An exposed tryptophan on a surface loop marks the binding site of this target, a fungal short-chain oxidoreductase. The site extends past a second tryptophan to a glycine-rich loop and a pair of arginines. The designs are 66-residue minibinders. All structures here are predicted, and each verdict on binding is computed from them rather than measured.

Target sequence: MSTILITGGGRGIGYELAKQLVRLPASEVALVLVTARGPSKLLDGLVAASAGRVLRFHCEATDEQSVQAFAAELDTKLGGKGVDILVNNIGVMPITEGGMHALDAAELLSTFDINVVSAHRMTVAMIPLLQKGSGKKIANVSTPLGSIEYASRYTWLSTPAYKVTKAAMNMMTAQYALDLGKQGFTVVAVSPGWLQTDMGSKDADLDVDTGVSALRNLILSTKEDANGKFFNIHVPGWENAKGPNQYDGAEIPW

Starting binder: ERDRYYRISREQARRMFDRMIEQYGLDNVFALFRVDDDEDEAFLRFMYFLAFNFGVEVDDDDFEFF

Backbone model:
């Protein structure tokens, strides 16, 4: 019976992950906690439909005071109970069409604050609640785009700030794994894969449900032997896909 | 003040998609987006893929974000 916190759940993968988690029986996932910076009709609908199993909190993760206020509010709301799993999912991907040398230094700095430092602020603030929990798991949402070994695979996608910051996220994951491992924590980086949507499609459903279910299963199934590693999702039928990504559940190189 | 959504033009999205085709080959791009030789559909799915996975919105009056 797990209590799971997802940062940045107002849209996209974070929202869909919250939805996929609350579909599980309450005996497996008792409570899903979601942060969002601002309004989200999707998230409001999920909260309303959840019979109290999804709780939403305001948090601006680039603001230390907002993170501390959120942690205090959550601690009070949980009434002495802890959190079992933290999923750091907040991120942005600025496009820099001219490549690395055209990237404005201020944009790189602000992208670091959002993609890396925000996860650090949240992780530090959440350690006391994670220590009260039994799961002691931190999953950092990363990407093959942050893999130094795979860097040449993704030259079409001109997002140097994102790529640099996700490589930094990968090293931060390794550092937290070393720091917290003796306390029984499992700290992993996970790739959600590249998910397709069926919005605007005429012919076939794109299966976000399958992809985010695979992410959910990856996060829930990691154990202490996964500590300090970077994993891909496993999607049956995609283990040997022709594109840039194979979803075989294997480790991704740093 | 910070908008977490990044907006690009349809033309910018098309140039990015064309670079993807150049790097991977058209057949692999079709496989990635699960289409059968329909480049227009693949590009449509690419635009929704950018929005869902990365928060990159293509500025086009004919599209609505989920």
């Amino acid at each position: 019976m797990s209590t799971i916190l997802i940062t940045g759940g107002g849209r996209g993968i974070g929202y869909e992950l919250a939805k996929q988690l609350v579909r599980l029986p309450a005996s497996e996932v008792a409570l899903v906690l979601v942060t969002a910076r601002g309004p989200s009709k999707l998230l409001d609908g999920l909260v309303a439909a959840s019979a109290g199993r999804v709780l939403r909190f305001h948090c601006e993760a680039t603001d230390e005071q907002s993170v501390q206020a959120f942690a205090a509010e959550l601690d009070t709301k949980l009434g002495g109970k802890g959190v079992d799993i933290l999923v750091n999912n907040i991120g942005v991907m600025p496009i820099t069409e001219g490549g690395m040398h055209a990237l404005d230094a201020a944009e790189l700095l602000s992208t670091f604050d959002i993609n890396v430092v925000s996860a650090h602020r949240m992780t530090v603030a959440m350690i006391p609640l994670l220590q009260k929990g039994s799961g002691k798991k931190i999953a950092n949402v990363s990407t093959p785009l942050g893999s130094i070994e795979y860097a040449s695979r993704y030259t079409w996608l001109s997002t140097p700030a994102y790529k640099v910051t996700k490589a930094a996220m990968n090293m931060m994951t390794a550092q937290y794994a070393l720091d917290l491992g003796k306390q029984g924590f499992t700290v992993v980086a996970v790739s959600p894969g590249w998910l397709q949507t069926d919005m605007g499609s005429k012919d076939a459903d794109l299966d976000v449900d399958t992809g985010v279910s695979a992410l959910r299963n990856l996060i829930l199934s990691t154990k202490e032997d996964a500590n300090g590693k970077f994993f891909n999702i496993h999607v049956p039928g995609w283990e040997n896909a022709k594109g840039p990504n194979q979803y075989d559940g294997a480790e991704i190189p740093w | 003040e910070r908008d977490r959504y990044y907006r690009i033009s349809r033309e910018q999205a098309r140039r990015m998609f064309d670079r993807m085709i150049e790097q991977y080959g058209l057949d692999n791009v079709f496989a990635l987006f699960r289409v059968d030789d329909d480049e227009d559909e693949a590009f449509l799915r690419f635009m929704y893929f950018l929005a869902f996975n990365f928060g990159v919105e293509v500025d086009d009056d004919d599209f609505e974000f989920f």

In the starting model, the binder's first helix surrounds target W156, while its third sets phenylalanines against target W194 and nearby hydrophobic residues. Its N-terminal loop lies along target R11 and R37. Each round modifies the best design so far, and its replacements carry forward only if the prediction improves.

Round 1 makes Y6A, R19V and L44A. Binder Y6, in the first strand, rests on target P94, R19 lies against target W156, and L44 has no lasting contact. Predicted affinity decreases. The binder can no longer be placed reliably, so lost packing from the smaller side chains is only a possible cause.

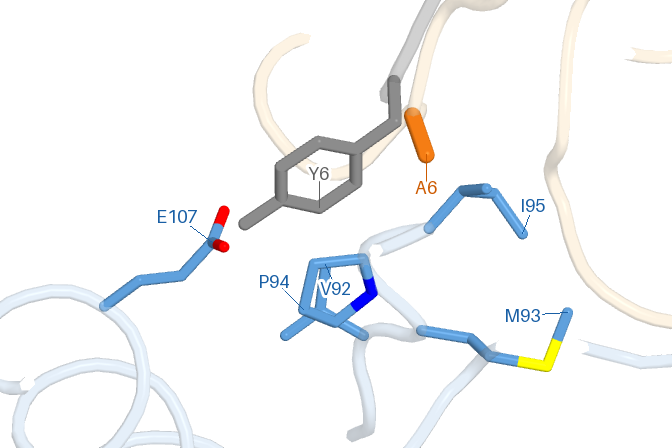
Y6A near target M93, P94 and I95, with the old side chain gray, the new one orange and target residues blue. In every panel, a dashed line is a polar contact in that particular model; the text follows the consensus of the predictions, so the two can differ.

Round 2 pairs Y6A, again at target P94, with N53Q in the third helix. N53 touches target W194 and L195 and hydrogen-bonds to the latter's backbone. Predicted binding is essentially unchanged, and the starting design stays. A6 only grazes target M93, while Q53 bonds to the backbone of target G193 and L195. Either the tyrosine is dispensable or the glutamine offsets its loss.

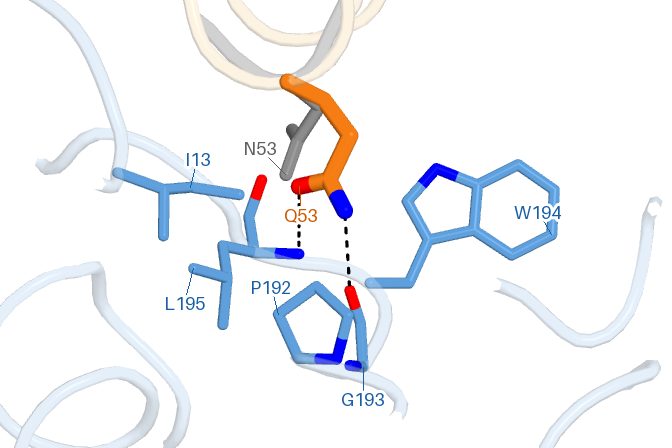
N53Q beside target G193, W194 and L195.

Round 3 makes Y48E and F54W in the third helix. Y48 leans on target M199, and F54 sits among target M93, L145, Y162 and W194. The pair is predicted to destabilize the complex. No dependable pose emerges; tryptophan may overfill the pocket, or the new negative charge may be unwelcome.

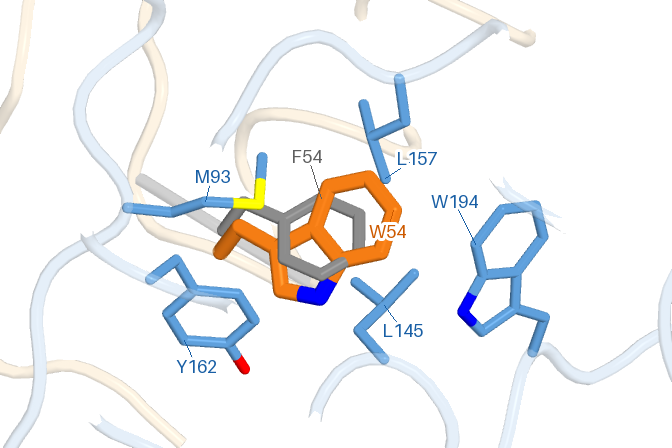
F54W among target M93, L145, Y162 and W194.

Round 4 tries R4Y and Y48R. Binder R4 lies against target R37, another positive charge, and Y48 against target M199. Predicted affinity increases, and both replacements are kept. Y4 contacts target R37, I90 and I114 and hydrogen-bonds to E60, while R48 still reaches M199. Tyrosine plausibly relieves repulsion and adds a broad packing surface, although its effect is not isolated.

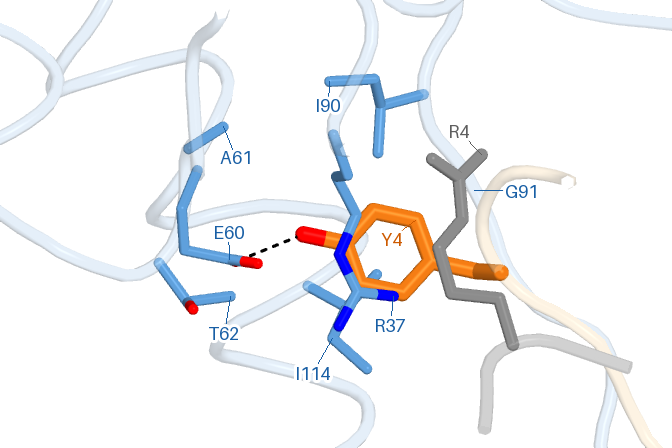
R4Y near target R37, E60, I90 and I114.

Round 5 combines Y6V, R19A, R34G and A51F. In the current model, Y6 contacts target P94 and I95, R19 contacts target T155 and W156, R34 meets target D207 and W238, and A51 bonds through its backbone to target R11. The set is predicted to improve binding and carries forward. V6 retains P94, A19 retains W156 and F51 keeps the backbone bond, while G34 merely brushes target S201 and A204. Contacts are mostly lost, including a salt bridge to D207, so they do not explain the gain.

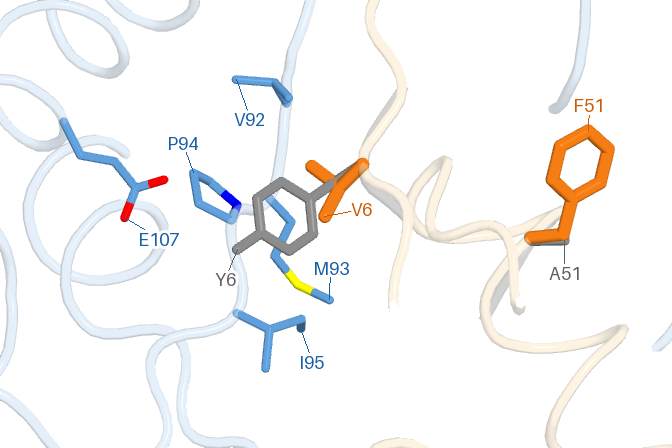
Y6V and A51F, with target M93, P94 and I95.

Round 6 introduces Y5F, R48S and G55Q. Y5 rests on target R11, G55 skims it, and R48 now forms a salt bridge with target D198. Predicted affinity falls. F5 stays on R11, S48 hydrogen-bonds to target T197, and Q55 bonds to target R11 and G91. These bonds may not repay the loss of the salt bridge or of glycine's freedom in a loop.

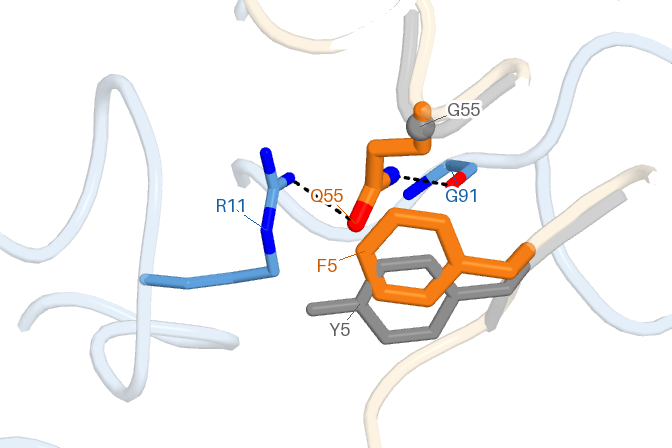
G55Q and Y5F near target R11 and G91.

Round 7 makes D3R and A31T. D3 touches target R11 and bonds to its backbone, whereas A31, in the second helix, hardly reaches target A204 and D205. Predicted affinity decreases sharply. T31 remains marginal, R3 only grazes target T62, V92 and I114, and binder Y4 and L32 lose packing. A positive charge near the target's arginines may displace the N-terminal loop.

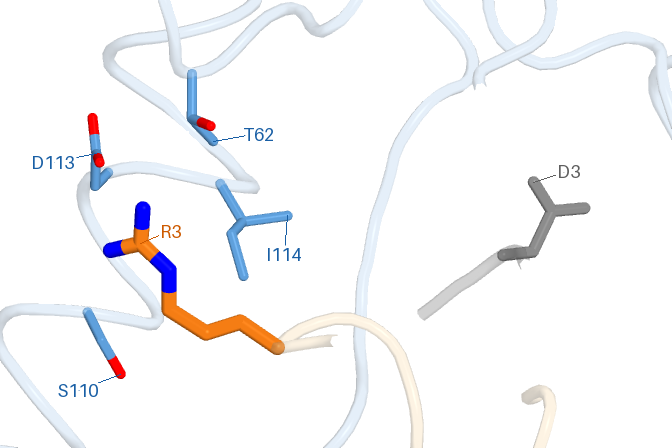
D3R near target T62, D113 and I114, with the old binder laid onto the new pose.

Round 8 tests Y4E and V6T. Y4 contacts target R37, E60, I90, V92 and I114, and V6 sits on target P94. Together they are predicted to impair binding. E4 and binder D3 form salt bridges with R37, and T6 adds a bond to the backbone of target M93, but position 4 loses its hydrophobic contacts and F51 its backbone bond. Charge pairing seems a poor substitute for the ring's packing.

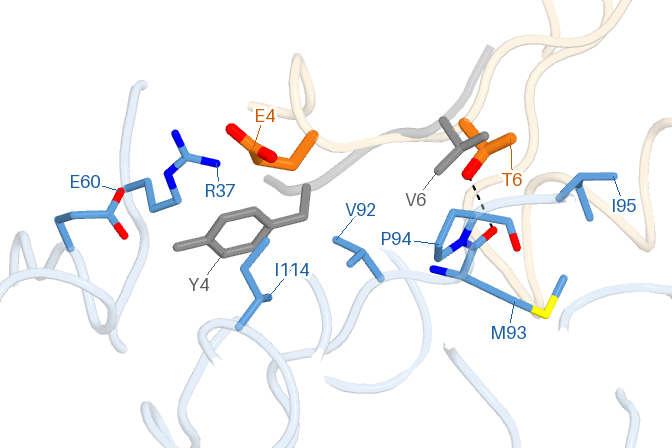
Y4E and V6T near target R37, M93 and P94.

Round 9 brings A31L, G34I, F46M and F52M. A31 and G34 lie at the interface's edge, F46 touches target W156, and F52 nestles among target G12, I13, E16, L195, T197 and V208. The complex is predicted to be much less stable. Without a trustworthy pose the cause is uncertain, though removing two interface rings is a reasonable suspect.

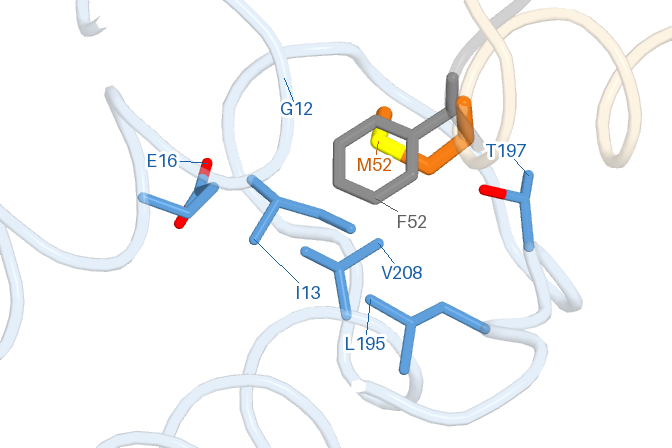
F52M among target G12, I13, L195 and V208.

Round 10 applies Y5E and V6Y to residues resting on target R11 and P94, respectively. Predicted affinity decreases. Y6 regains its contacts with target I95, but E5 scarcely reaches R11 despite the opposite charge. That arginine may be better served by an aromatic face.

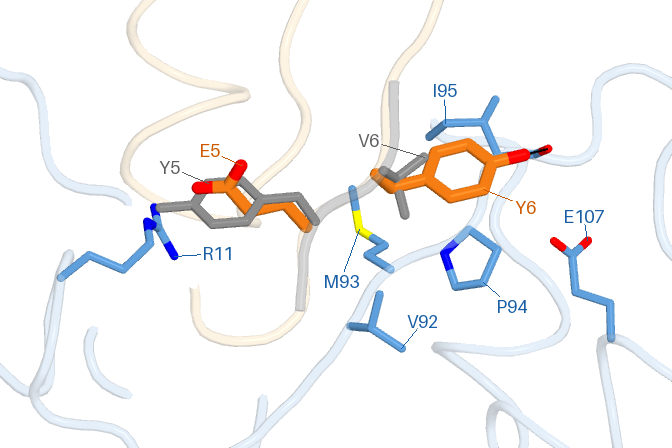
V6Y and Y5E near target R11, P94 and I95.

Round 11 makes D36K, in a loop with no persistent target contact, and F49M, whose ring lies on target W194. The pair is predicted to weaken binding. M49 still touches W194, but binder Q23 and Y24 lose hydrogen bonds to target T155 and W156, suggesting a shift that spreads to the first helix.

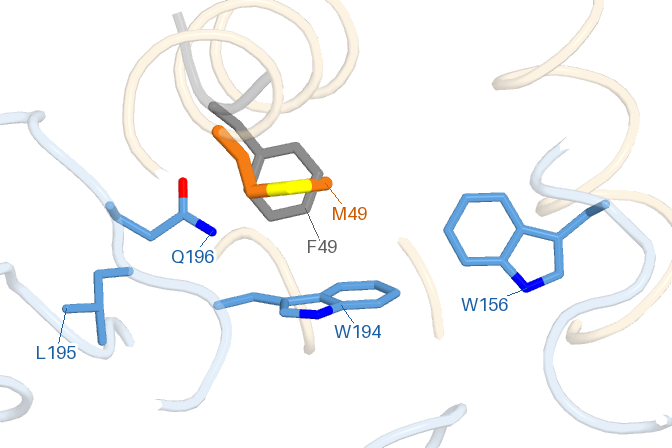
F49M near target W156 and W194.

Round 12 tries Y4R and R48F, replacing the tyrosine beside target R37 and the arginine paired with target D198. Predicted affinity drops steeply. R4 forms a salt bridge with target E60 but again crowds R37, and F48 trades its salt bridge for contact with target M199. The first helix also loses hydrogen bonds. The result echoes round 4, again without separating the two positions.

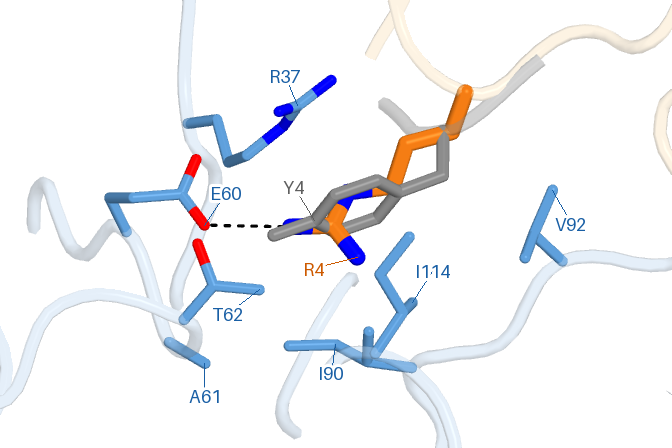
Y4R near target R37, E60 and I90.

Round 13 combines R2S, L32M and L44K. The backbone of R2 bonds to target R37, L32 touches target W194, and L44 has no regular partner on the target. These replacements are predicted to stabilize the complex and are kept. M32 retains W194 and adds a backbone bond to target Q196, S2 grazes target R11, and K44 stays clear. Binder D3 gains a bond to the backbone of R37, so removing a positive charge may help this loop settle.

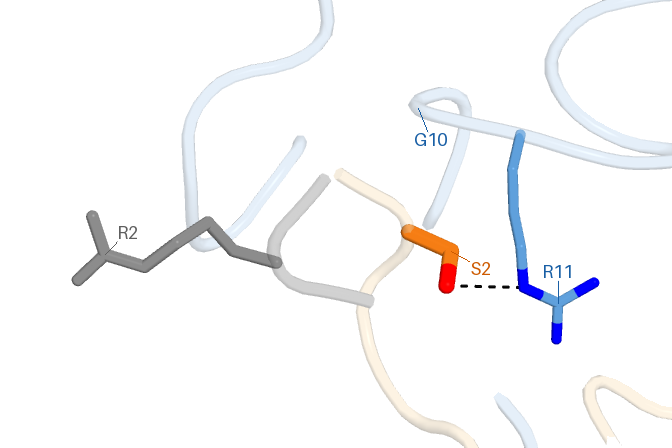
R2S near target G10 and R11, with the old binder laid onto the new pose.

Round 14 makes M16L, where the first helix meets target I95, and D60N, in a loop without sustained target contact. Predicted affinity increases, and both join the best design so far. L16 still touches I95 and N60 remains unengaged, so the contacts offer no explanation.

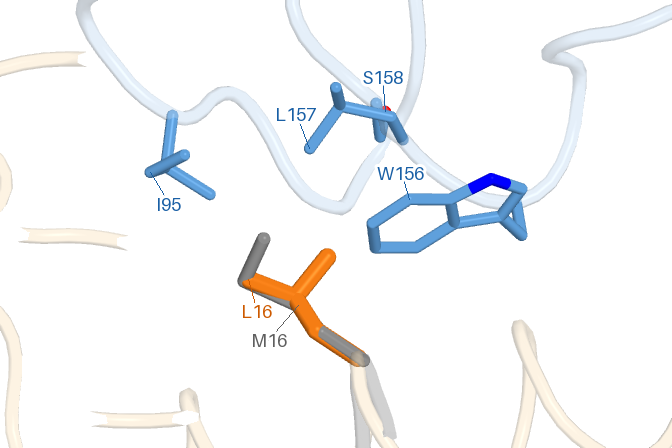
M16L near target I95, W156 and L157.

Round 15 introduces L16K, A19L, R45E and V56M. L16 and V56 both press on target I95, A19 on target W156, and R45 on target D198. The set is predicted to impair binding severely. No reliable arrangement is found. Lysine against a hydrophobic patch and glutamate beside an aspartate are both plausible causes.

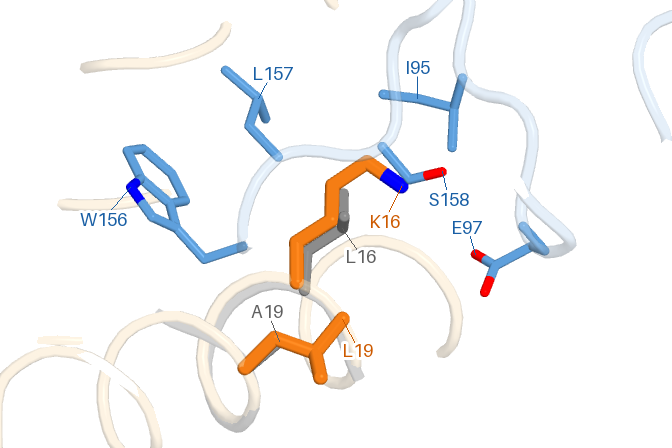
L16K and A19L near target I95 and W156.

Round 16 alters the termini with E1G and F66P; the old residues lightly touch target R11 and L42, respectively. Predicted affinity holds level, and neither is kept. Both new residues lack lasting contacts, consistent with the ends contributing little.

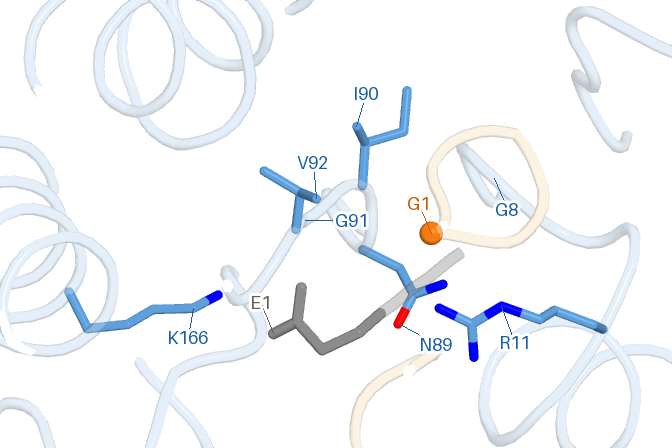
E1G near target G8, R11 and I90.

Round 17 changes those same termini with E1Q and F66N and adds M20L and N53F. M20 touches target W156, while N53 touches target W194 and bonds to the backbone of L195. There is no clear change in predicted binding, so the set is left behind. The termini disengage, L20 keeps W156, and F53 lies against target I13 and W194. New packing may balance hydrogen bonds lost here and in the first helix.

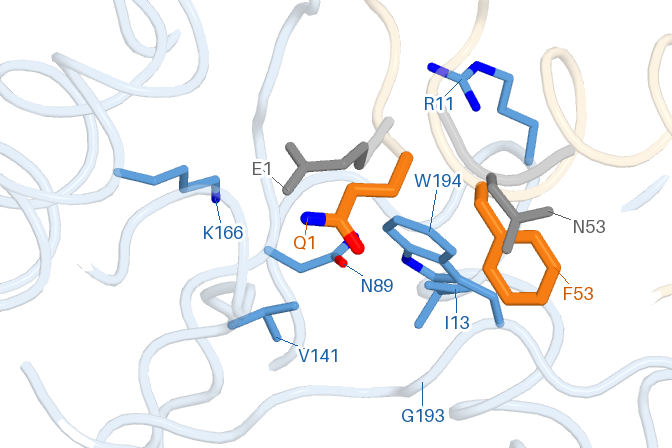
E1Q and N53F near target R11, I13 and W194.

The best design overall comes from round 14, with predicted affinity far above that of the start. It carries R2S, R4Y, Y6V, M16L, R19A, L32M, R34G, L44K, Y48R, A51F and D60N.

Final binder: ESDYYVRISREQARRLFDAMIEQYGLDNVFAMFGVDDDEDEAFKRFMRFLFFNFGVEVDNDDFEFF

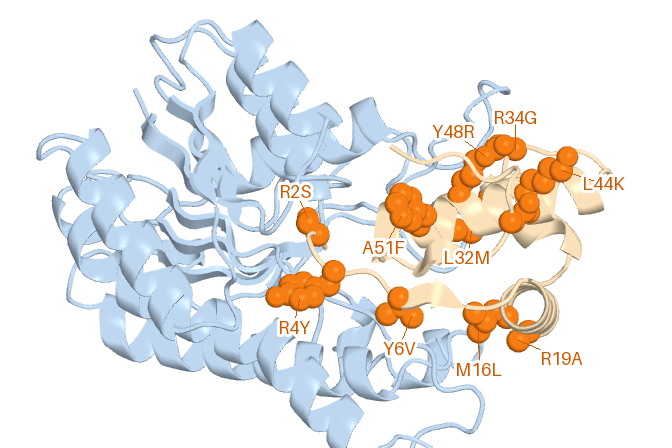
The final complex, with the target pale blue, the binder pale orange and side chains that differ from the start as orange spheres.

The predictions favor a binder with a hydrophobic center: F49 and F54 around target W194, F52 between target I13 and L195, and aliphatic I8, L16 and V56 on target I95. Target W156 is enclosed by binder A19, M20 and F46, with Q23 and Y24 supplying hydrogen bonds. Near target R11 and R37, the models prefer tyrosines at binder positions 4 and 5 and aspartate at 3, while binder R15 and R48 pair with target E97 and D198.

They disfavor arginine in the N-terminal loop, glutamate in place of its tyrosines, charge against target I95, and replacement of the central phenylalanines. Because every round changes several residues, each preference remains an inference.